Side-chain changes in a nanobody designed against 7,8-dihydroneopterin aldolase

The target was 7,8-dihydroneopterin aldolase from Chromatiales.

Target sequence: MTDADQPLAPPLPTTLPTDRILVQGLEFETIIGILPAERETPQPLRVDLVLEVESFRRAVISEHIDQTVDYAAVSRRVMEIAREGRFQLVETLAERCCQALLAEFPVRRVTMRALKPHALAEAAGVGVEITREVATGEGA

Starting nanobody (the binder), numbered sequentially along its chain: DVQLQESGGGLVQAGGSLRLSCAASGSTSSIYTMGWWRQAPGKEREFVARIDSSGTTYLADSVKGRFTISIDSAENTLALQMNRLKPEDTAVYYCFATNPDVYWGQGTQVTVSS

Predicted structure:
């Protein structure tokens, strides 16, 4: 019997419980950027992810790892997407990663920050942060 | 671009089986992952299963042991074998493919009567 009615789009309550998986400081070299040197030479990209999931409750009650999202698999997918895409814009890289993660993993919302830590000498990093989520009650 | 077409949905009694298919056409050589999501009326969409280009699969806990995902030897055709169906499996099932662009099918209805 499933009485859970998570229907079309009530506003999120201010106290809505959300459980999140974090990947902080994922750093790897990749081709990213529009400058001639950037097209030929890999540079570091630092990625932070926040993955909103339905709930950890069953994993906590059962102590079973299979009740949660595998953050190592998520991290590998991000690095694979970046490596294959050789993107010009960090915006494009971030968008493609978020859409792939939302499609491939049981997550409801992805926040991704992607920074080039060496692209501007005066800054610790420059880049983007985006948030994407599955649509409620509507098809893609 | 990739186009996806689902088929195989329908009405089945609880405990029964259905096999869904998803045919991919277009620029399919670049696909990394294919899989299924489902959505029941008034509910959030739910991940069901995926298979990547190496053949590695992942299934949601709610369907593990009952559903099997595979790619047909005829290439570009994804299958979801659904056994021991429950009324809770009633939903529209959507095929997806990624590269890292995401492509979706139009959906096929599965209804499991008790």
């Amino acid at each position: 019997m499933t009485d859970a009615d998570q229907p079309l789009a009530p506003p999120l309550p201010t106290t809505l419980p959300t459980d999140r998986i974090l990947v902080q400081g994922l750093e790897f070299e990749t081709i990213i950027g529009i400058l001639p040197a950037e097209r030929e030479t890999p540079q570091p990209l630092r990625v932070d992810l926040v993955l909103e999931v339905e709930s950890f409750r069953r994993a906590v009650i059962s102590e079973h790892i299979d009740q949660t999202v595998d953050y190592a698999a998520v991290s590998r997918r991000v690095m694979e997407i970046a490596r294959e895409g050789r993107f010009q814009l960090v915006e494009t890289l971030a968008e493609r990663c978020c859409q792939a993660l939302l499609a491939e993993f049981p997550v409801r919302r992805v926040t991704m920050r992607a920074l080039k830590p060496h692209a501007l000498a005066e800054a610790a990093g420059v880049g983007v942060e985006i948030t994407r989520e599955v649509a409620t009650g509507e098809g893609a | 671009d990739v186009q996806l077409q689902e088929s195989g949905g329908g009405l089945v009694q609880a405990g029964g089986s259905l096999r869904l298919s998803c045919a991919a056409s277009g620029s399919t050589s670049s696909i990394y992952t294919m899989g299924w999501w489902r959505q029941a009326p008034g509910k959030e969409r739910e991940f069901v299963a995926r298979i990547d280009s190496s053949g590695t699969t992942y299934l949601a806990d709610s369907v593990k042991g009952r559903f099997t995902i595979s790619i047909d030897s005829a290439e570009n055709t994804l299958a979801l074998q659904m056994n021991r169906l429950k009324p809770e499996d009633t939903a529209v099932y959507y095929c997806f493919a990624t590269n890292p662009d995401v492509y979706w099918g139009q959906g096929t209805q599965v209804t499991v009567s008790s």

All structures and outcomes described here were computed, and none was tested by experiment.

The first mutant changed the binder's Thr33 to Val in CDR1, Tyr58 to Lys in CDR2 and Thr98 to Asp in CDR3. Predicted affinity fell. Neither this mutant nor the starting design could be placed reliably on the target, so no contact explained the difference, and the starting design was kept.

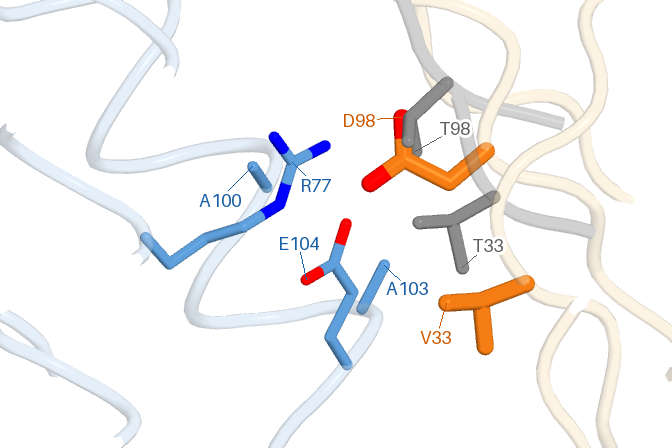
Thr98 to Asp and Thr33 to Val near target Arg77, Ala100, Ala103 and Glu104, with old side chains in gray, new ones in orange and target residues in blue. Throughout, dashed lines are the polar contacts of just the one model drawn; the text goes by what most predictions agree on, which may be fewer bonds.

The second mutant changed only Arg50 to Lys, in CDR2. It was a poorer predicted binder than the starting design. Lysine kept the positive charge while giving up arginine's broad guanidinium group, but with the binding position still uncertain, the cause remained unknown.

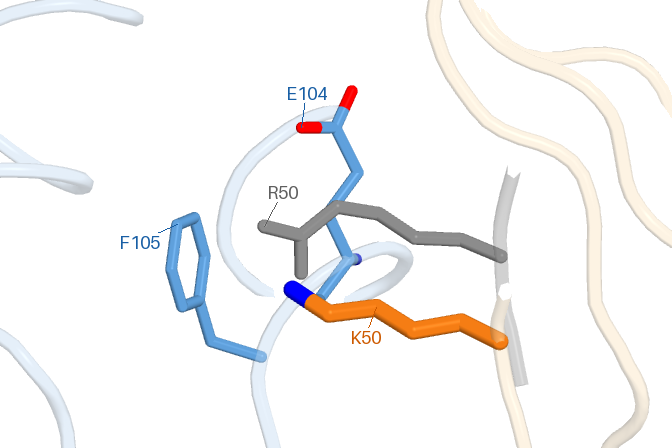
Arg50 to Lys, shown with target Glu104 and Phe105.

The third mutant combined Arg50 to Gly with two changes in CDR3, Phe96 to Trp and Val102 to Asn. By the model, it was less likely to bind than the starting design. It removed a charge, enlarged an aromatic ring and made a hydrophobic position polar, yet found no well-defined place on the target.

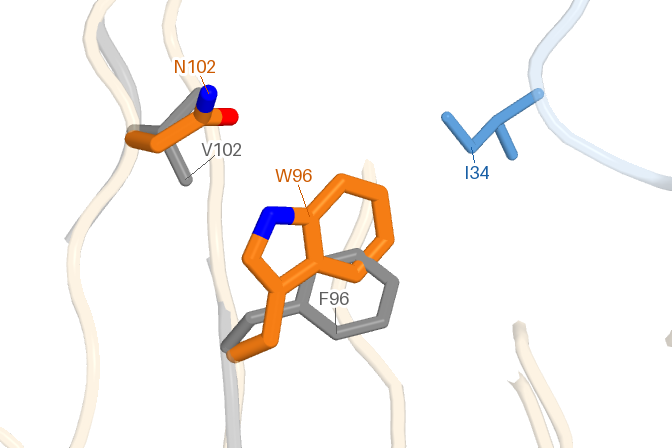
Phe96 to Trp and Val102 to Asn near target Ile34, with the old binder laid onto the new pose.

The fourth mutant carried Thr98 to Asp alone. Predicted affinity fell relative to the starting design. A negative charge at this point in CDR3 was not enough to settle the nanobody on the target, and there were no dependable contacts to interpret.

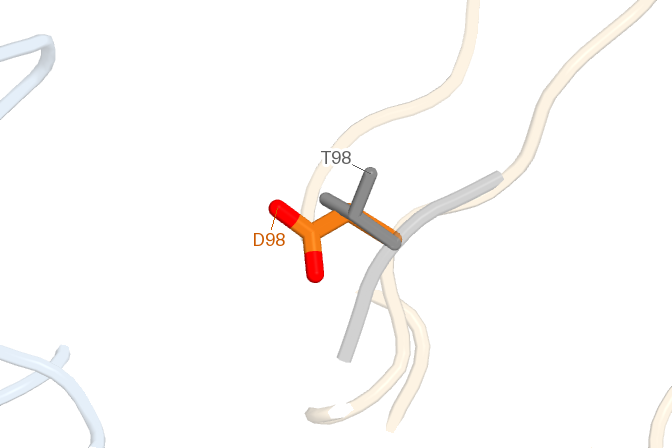
Thr98 to Asp, with the old binder laid onto the new pose and no target residue close enough to draw.

The fifth mutant changed Thr33 to Val, Arg50 to Lys and, in CDR3, Pro100 to Asn. The modelled interface improved, and this became the best design so far. The nanobody now took up a definite position. Val33 rested against the target's helical Glu104, and Lys50 donated a hydrogen bond to that residue's backbone. Asn100 only grazed target Ile81, Glu84, Gly85 and Arg96.

Valine offered a nonpolar surface to Glu104, and removing proline may have let CDR3 adopt a shape better suited to the target. Neither change was tested alone, however, and Lys50 by itself had lowered predicted affinity, so the gain belonged to the combination.

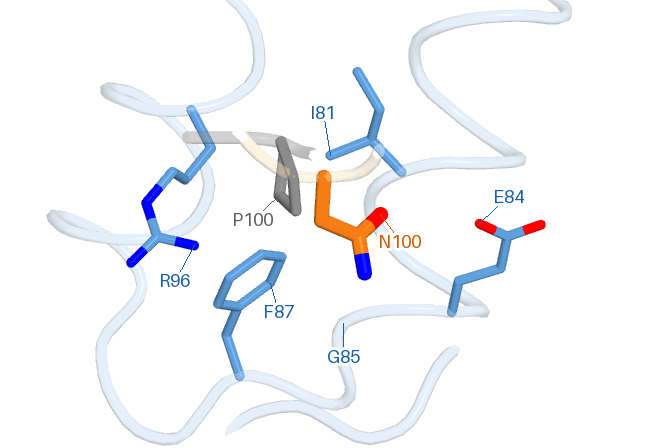
Pro100 to Asn, shown with target Ile81, Glu84, Gly85, Phe87 and Arg96.

The sixth mutant changed Val33 to Ile and, in CDR3, Asn99 to Gln and Val102 to Asn. Predicted affinity fell sharply against the best design so far, and the binding position became uncertain again. Val33 had touched target Glu104, Asn99 had formed a backbone hydrogen bond with Arg77, and Val102 had nestled against Gln99, Ala100 and Ala103 on a target helix. A polar amide probably suited those alanines less well than valine did, although the longer side chains at 33 and 99 could also have disturbed the fit.

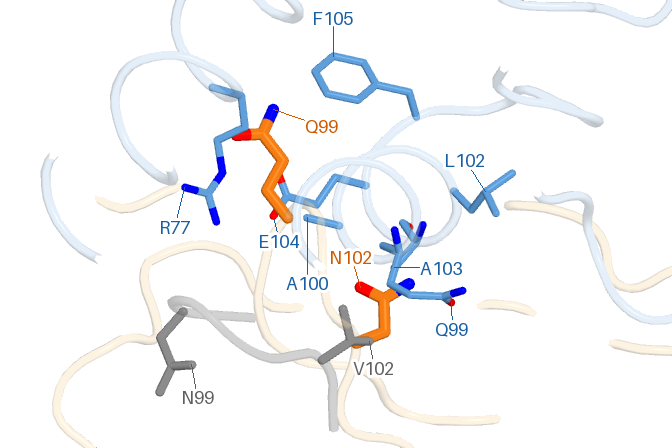
Val102 to Asn and Asn99 to Gln, laid onto the earlier pose, near target Arg77, Gln99, Ala100, Ala103 and Glu104.

The seventh mutant changed Lys50 to Tyr, Thr98 to Phe and Asn99 to Leu. It was a much poorer predicted binder than the best design so far, with no reliable placement. Lys50 and Thr98 had both been hydrogen-bonded to target Glu104, and Asn99 through its backbone to Arg77. Larger or more hydrophobic side chains may have been too bulky, or too poor as polar partners, for this charged part of the surface.

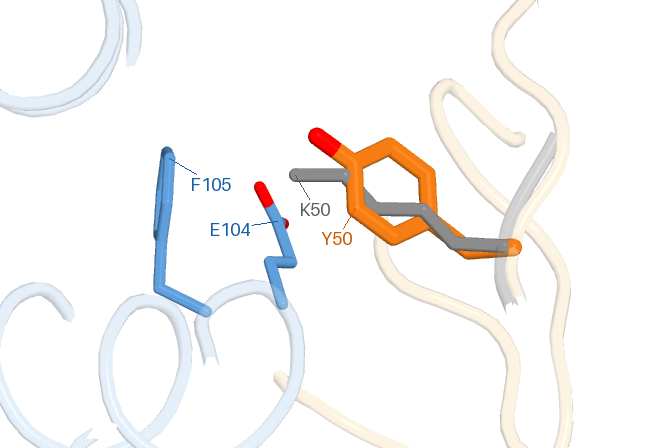
Lys50 to Tyr, laid onto the earlier pose, with target Glu104 and Phe105.

The eighth mutant made a single change in CDR3, Asp101 to Gly. The modelled interface deteriorated greatly, and the nanobody lost its defined position. Asp101 had lain against target Arg96 and formed a salt bridge with it. Glycine removed the charge and loosened the backbone, so the result suggested that, in this sequence, the loop depended on the acid to hold it against the target.

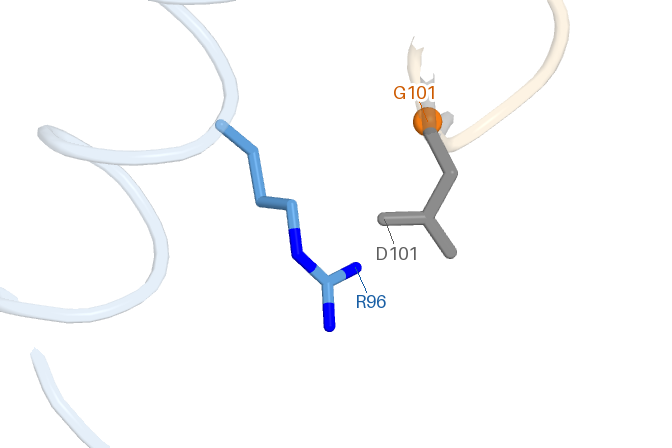
Asp101 to Gly, laid onto the earlier pose, beside target Arg96.

The ninth mutant returned Val33 to Thr and changed Tyr58 to Val and Phe96 to Glu. By the model, it was less likely to bind than the best design so far, and its placement was uncertain. Val33 had contacted target Glu104, Tyr58 had leaned on Asp66 and hydrogen-bonded to its backbone, and Phe96 had covered Ala103 and Glu104. Replacing that ring with a negative charge beside Glu104 was a plausible cause, though its effect could not be separated from the others.

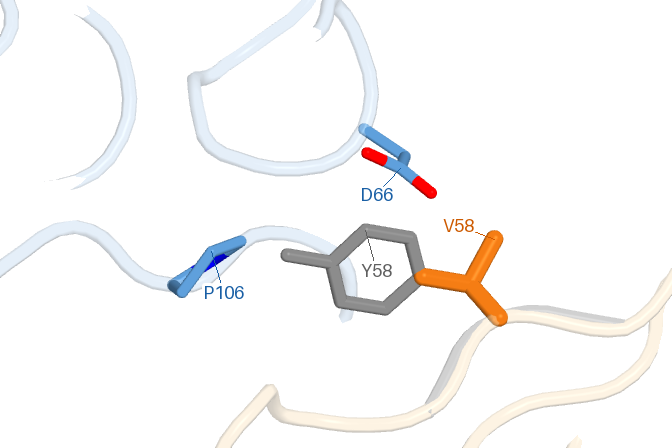
Tyr58 to Val, laid onto the earlier pose, with target Asp66 and Pro106.

The tenth mutant changed Tyr58 to Lys, Thr98 to Asp and Asp101 to Gly. Predicted affinity rose, making it the best design so far. Lys58 made no lasting contact where tyrosine had engaged target Asp66, and Gly101 merely brushed Arg96. Asp98 stayed against Glu104, trading threonine's hydrogen bond for an unfavorable pairing of like charges, but it also formed a salt bridge with Arg77.

That bridge may have compensated for the one lost at position 101, by keeping an acid in CDR3 within reach of a target arginine. Asp98 and Gly101 had each lowered predicted affinity when introduced alone into earlier sequences, which showed how strongly a change could depend on its neighbors.

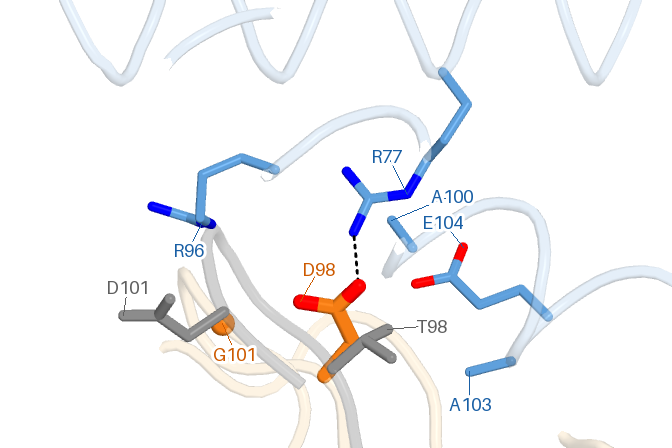
Thr98 to Asp and Asp101 to Gly, shown with target Arg77, Arg96, Ala100, Ala103 and Glu104.

The eleventh mutant changed Val33 to Asn, Asp98 to Glu and Gly101 to Tyr. It was a far poorer predicted binder than the best design so far and could not be positioned with confidence. Glutamate kept the charge that had paired with target Arg77, but its extra length may have misplaced that charge near Glu104. Asparagine also replaced valine's nonpolar contact with Glu104, and tyrosine added a large ring where glycine had just skimmed Arg96.

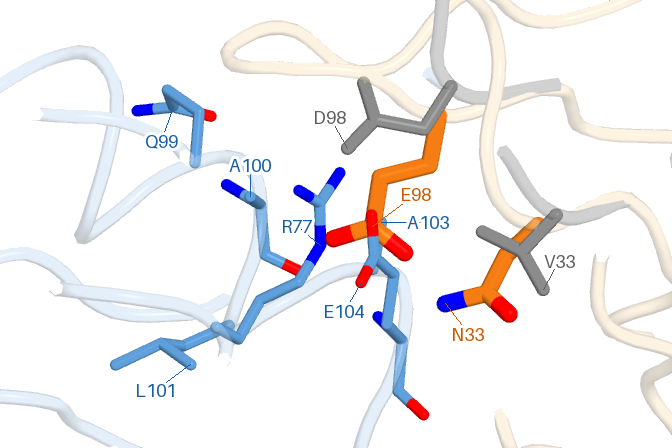
Asp98 to Glu and Val33 to Asn, laid onto the earlier pose, near target Arg77, Ala100, Ala103 and Glu104.

The twelfth mutant changed Tyr32 to Phe in CDR1, along with Asp98 to Ser and Asn100 to Gln. Predicted affinity fell steeply, and no dependable binding position remained. Tyr32 had lain against target Arg77 and Glu84 and hydrogen-bonded to the latter, while Asn100 had formed a backbone hydrogen bond with Arg96. Phenylalanine lacked the hydroxyl, and serine could not keep Asp98's salt bridge to Arg77, so the loss of polar pairing probably contributed.

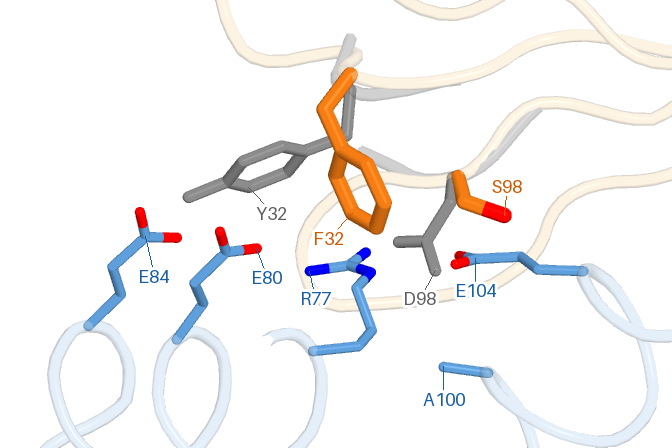
Tyr32 to Phe and Asp98 to Ser, laid onto the earlier pose, near target Arg77, Glu80, Glu84 and Glu104.

The thirteenth mutant changed Tyr32 to Asn, Lys50 to Arg and, in CDR2, Asp52 to Thr. The modelled interface deteriorated relative to the best design so far. Asn32 only just reached target Arg77 and Glu84, without tyrosine's hydrogen bond. Arg50 kept the bond to the Glu104 backbone and also pressed against that residue, while position 52 had no steady contact before or after. The binder's Lys58 gained a hydrogen bond to the backbone of target Thr68 and a contact with Pro106. These gains may have been outweighed by the weaker engagement at position 32.

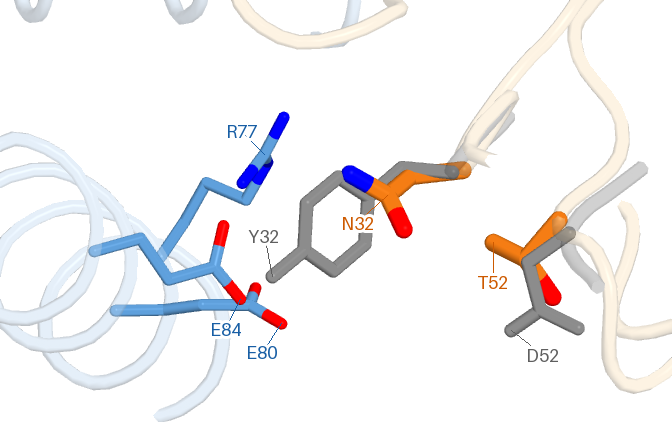
Tyr32 to Asn and Asp52 to Thr, shown with target Arg77, Glu80 and Glu84.

The fourteenth mutant changed Lys50 to Phe, Asn100 to Ser and Val102 to Asn. By the model, it was much less likely to bind than the best design so far, and it had no settled position. Phenylalanine could not supply lysine's hydrogen bond to the backbone of target Glu104, and asparagine again replaced the valine lying against Gln99, Ala100 and Ala103. Serine could in principle have kept the backbone bond to Arg96, which made the other two changes likelier causes.

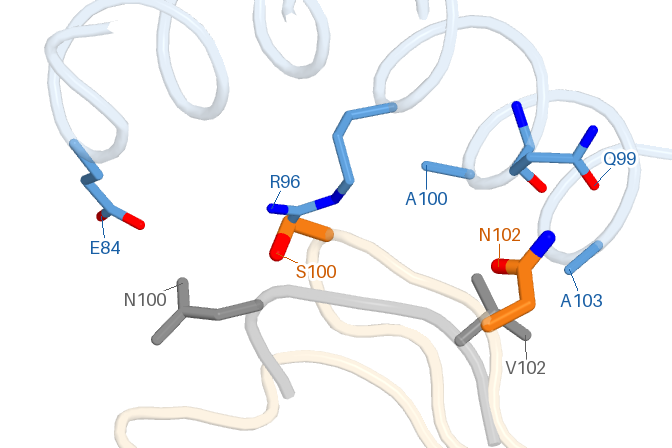
Val102 to Asn and Asn100 to Ser, laid onto the earlier pose, near target Glu84, Arg96, Gln99, Ala100 and Ala103.

The fifteenth mutant changed Asp98 to Tyr, Asn100 to Asp and Gly101 to Phe. The modelled interface deteriorated severely, leaving the placement uncertain. The acid that had paired with target Arg77 was gone, and a new one at position 100, whose backbone had bonded to Arg96, did not make up for the other changes. Two aromatic rings may also have crowded a loop that had approached the target with small side chains.

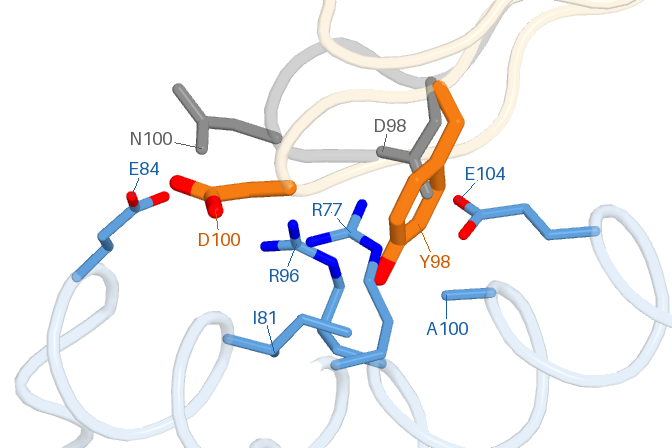
Asp98 to Tyr and Asn100 to Asp, laid onto the earlier pose, near target Arg77, Glu84, Arg96 and Glu104.

The sixteenth mutant changed only Tyr32 to Ser. It was a better predicted binder and became the best design so far. Serine gave up tyrosine's packing against target Arg77 and Glu84 and its bond to Glu84, and hydrogen-bonded to Arg77 instead. Elsewhere, the binder's framework Arg45 gained a hydrogen bond to the backbone of target Leu102, and Lys50 came to rest against Glu104. Asn100 lost its backbone bond to Arg96, and the binder's Asp61 came near the like-charged Asp66.

The small side chain may have let the nanobody reseat itself while keeping a polar link from position 32. The phenylalanine and asparagine tried there had shown no such link, although both came with other changes.

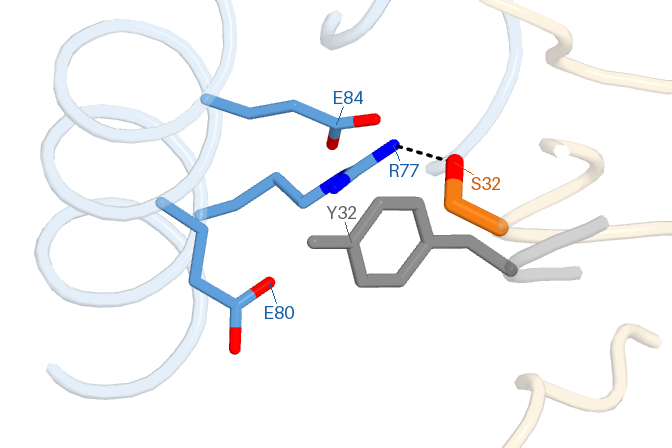
Tyr32 to Ser, shown with target Arg77, Glu80 and Glu84.

This mutant was the best overall, a far better predicted binder than the starting design, with a confidently modelled interface. It carried Ser32, Val33, Lys50, Lys58, Asp98, Asn100 and Gly101.

Final sequence: DVQLQESGGGLVQAGGSLRLSCAASGSTSSISVMGWWRQAPGKEREFVAKIDSSGTTKLADSVKGRFTISIDSAENTLALQMNRLKPEDTAVYYCFADNNGVYWGQGTQVTVSS

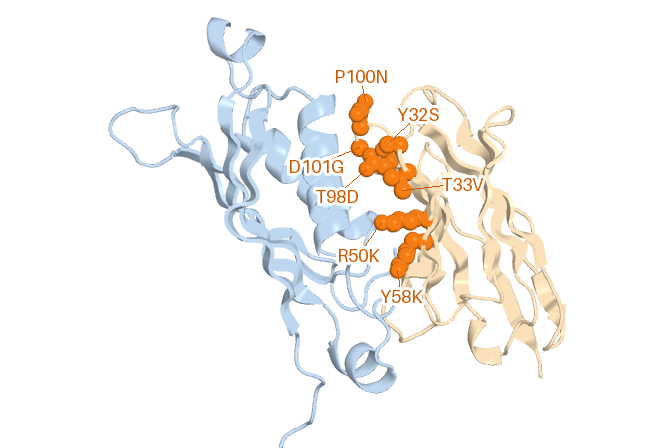
The whole final complex, with the target in pale blue, the binder in pale orange and the side chains that differ from the start as orange spheres.

The predictions favored a binder that covered the target's helical Ala103 and Glu104 with nonpolar side chains and met the nearby arginines with short polar ones. The binder's Trp37, Phe96, Val102 and Trp104 gathered around Ala103, while Val33 and Phe96 lay against Glu104 and Lys50 bonded to its backbone. Asp98 formed salt bridges with both Arg77 and Arg96 in the final design, and Ser32 added a hydrogen bond to Arg77.

The nanobody's framework carried much of the remaining interface. Glu44 and Lys64 paired with the opposite charges of target Arg108 and Asp66, Phe47 lay against Pro106, and Trp37, Gln39 and Arg45 bonded to the target backbone at Ala103, Glu138 and Leu102, respectively.

The predictions disfavored aromatic side chains at binder positions 50, 98 and 101, polar replacements for Val33, Phe96 or Val102, and a longer acid at 98, although each came with other changes. They also argued against leaving this stretch of CDR3 without an acid. What they favored most was a compact loop that held an aspartate toward the target's arginines and a hydrophobic surface against Ala103.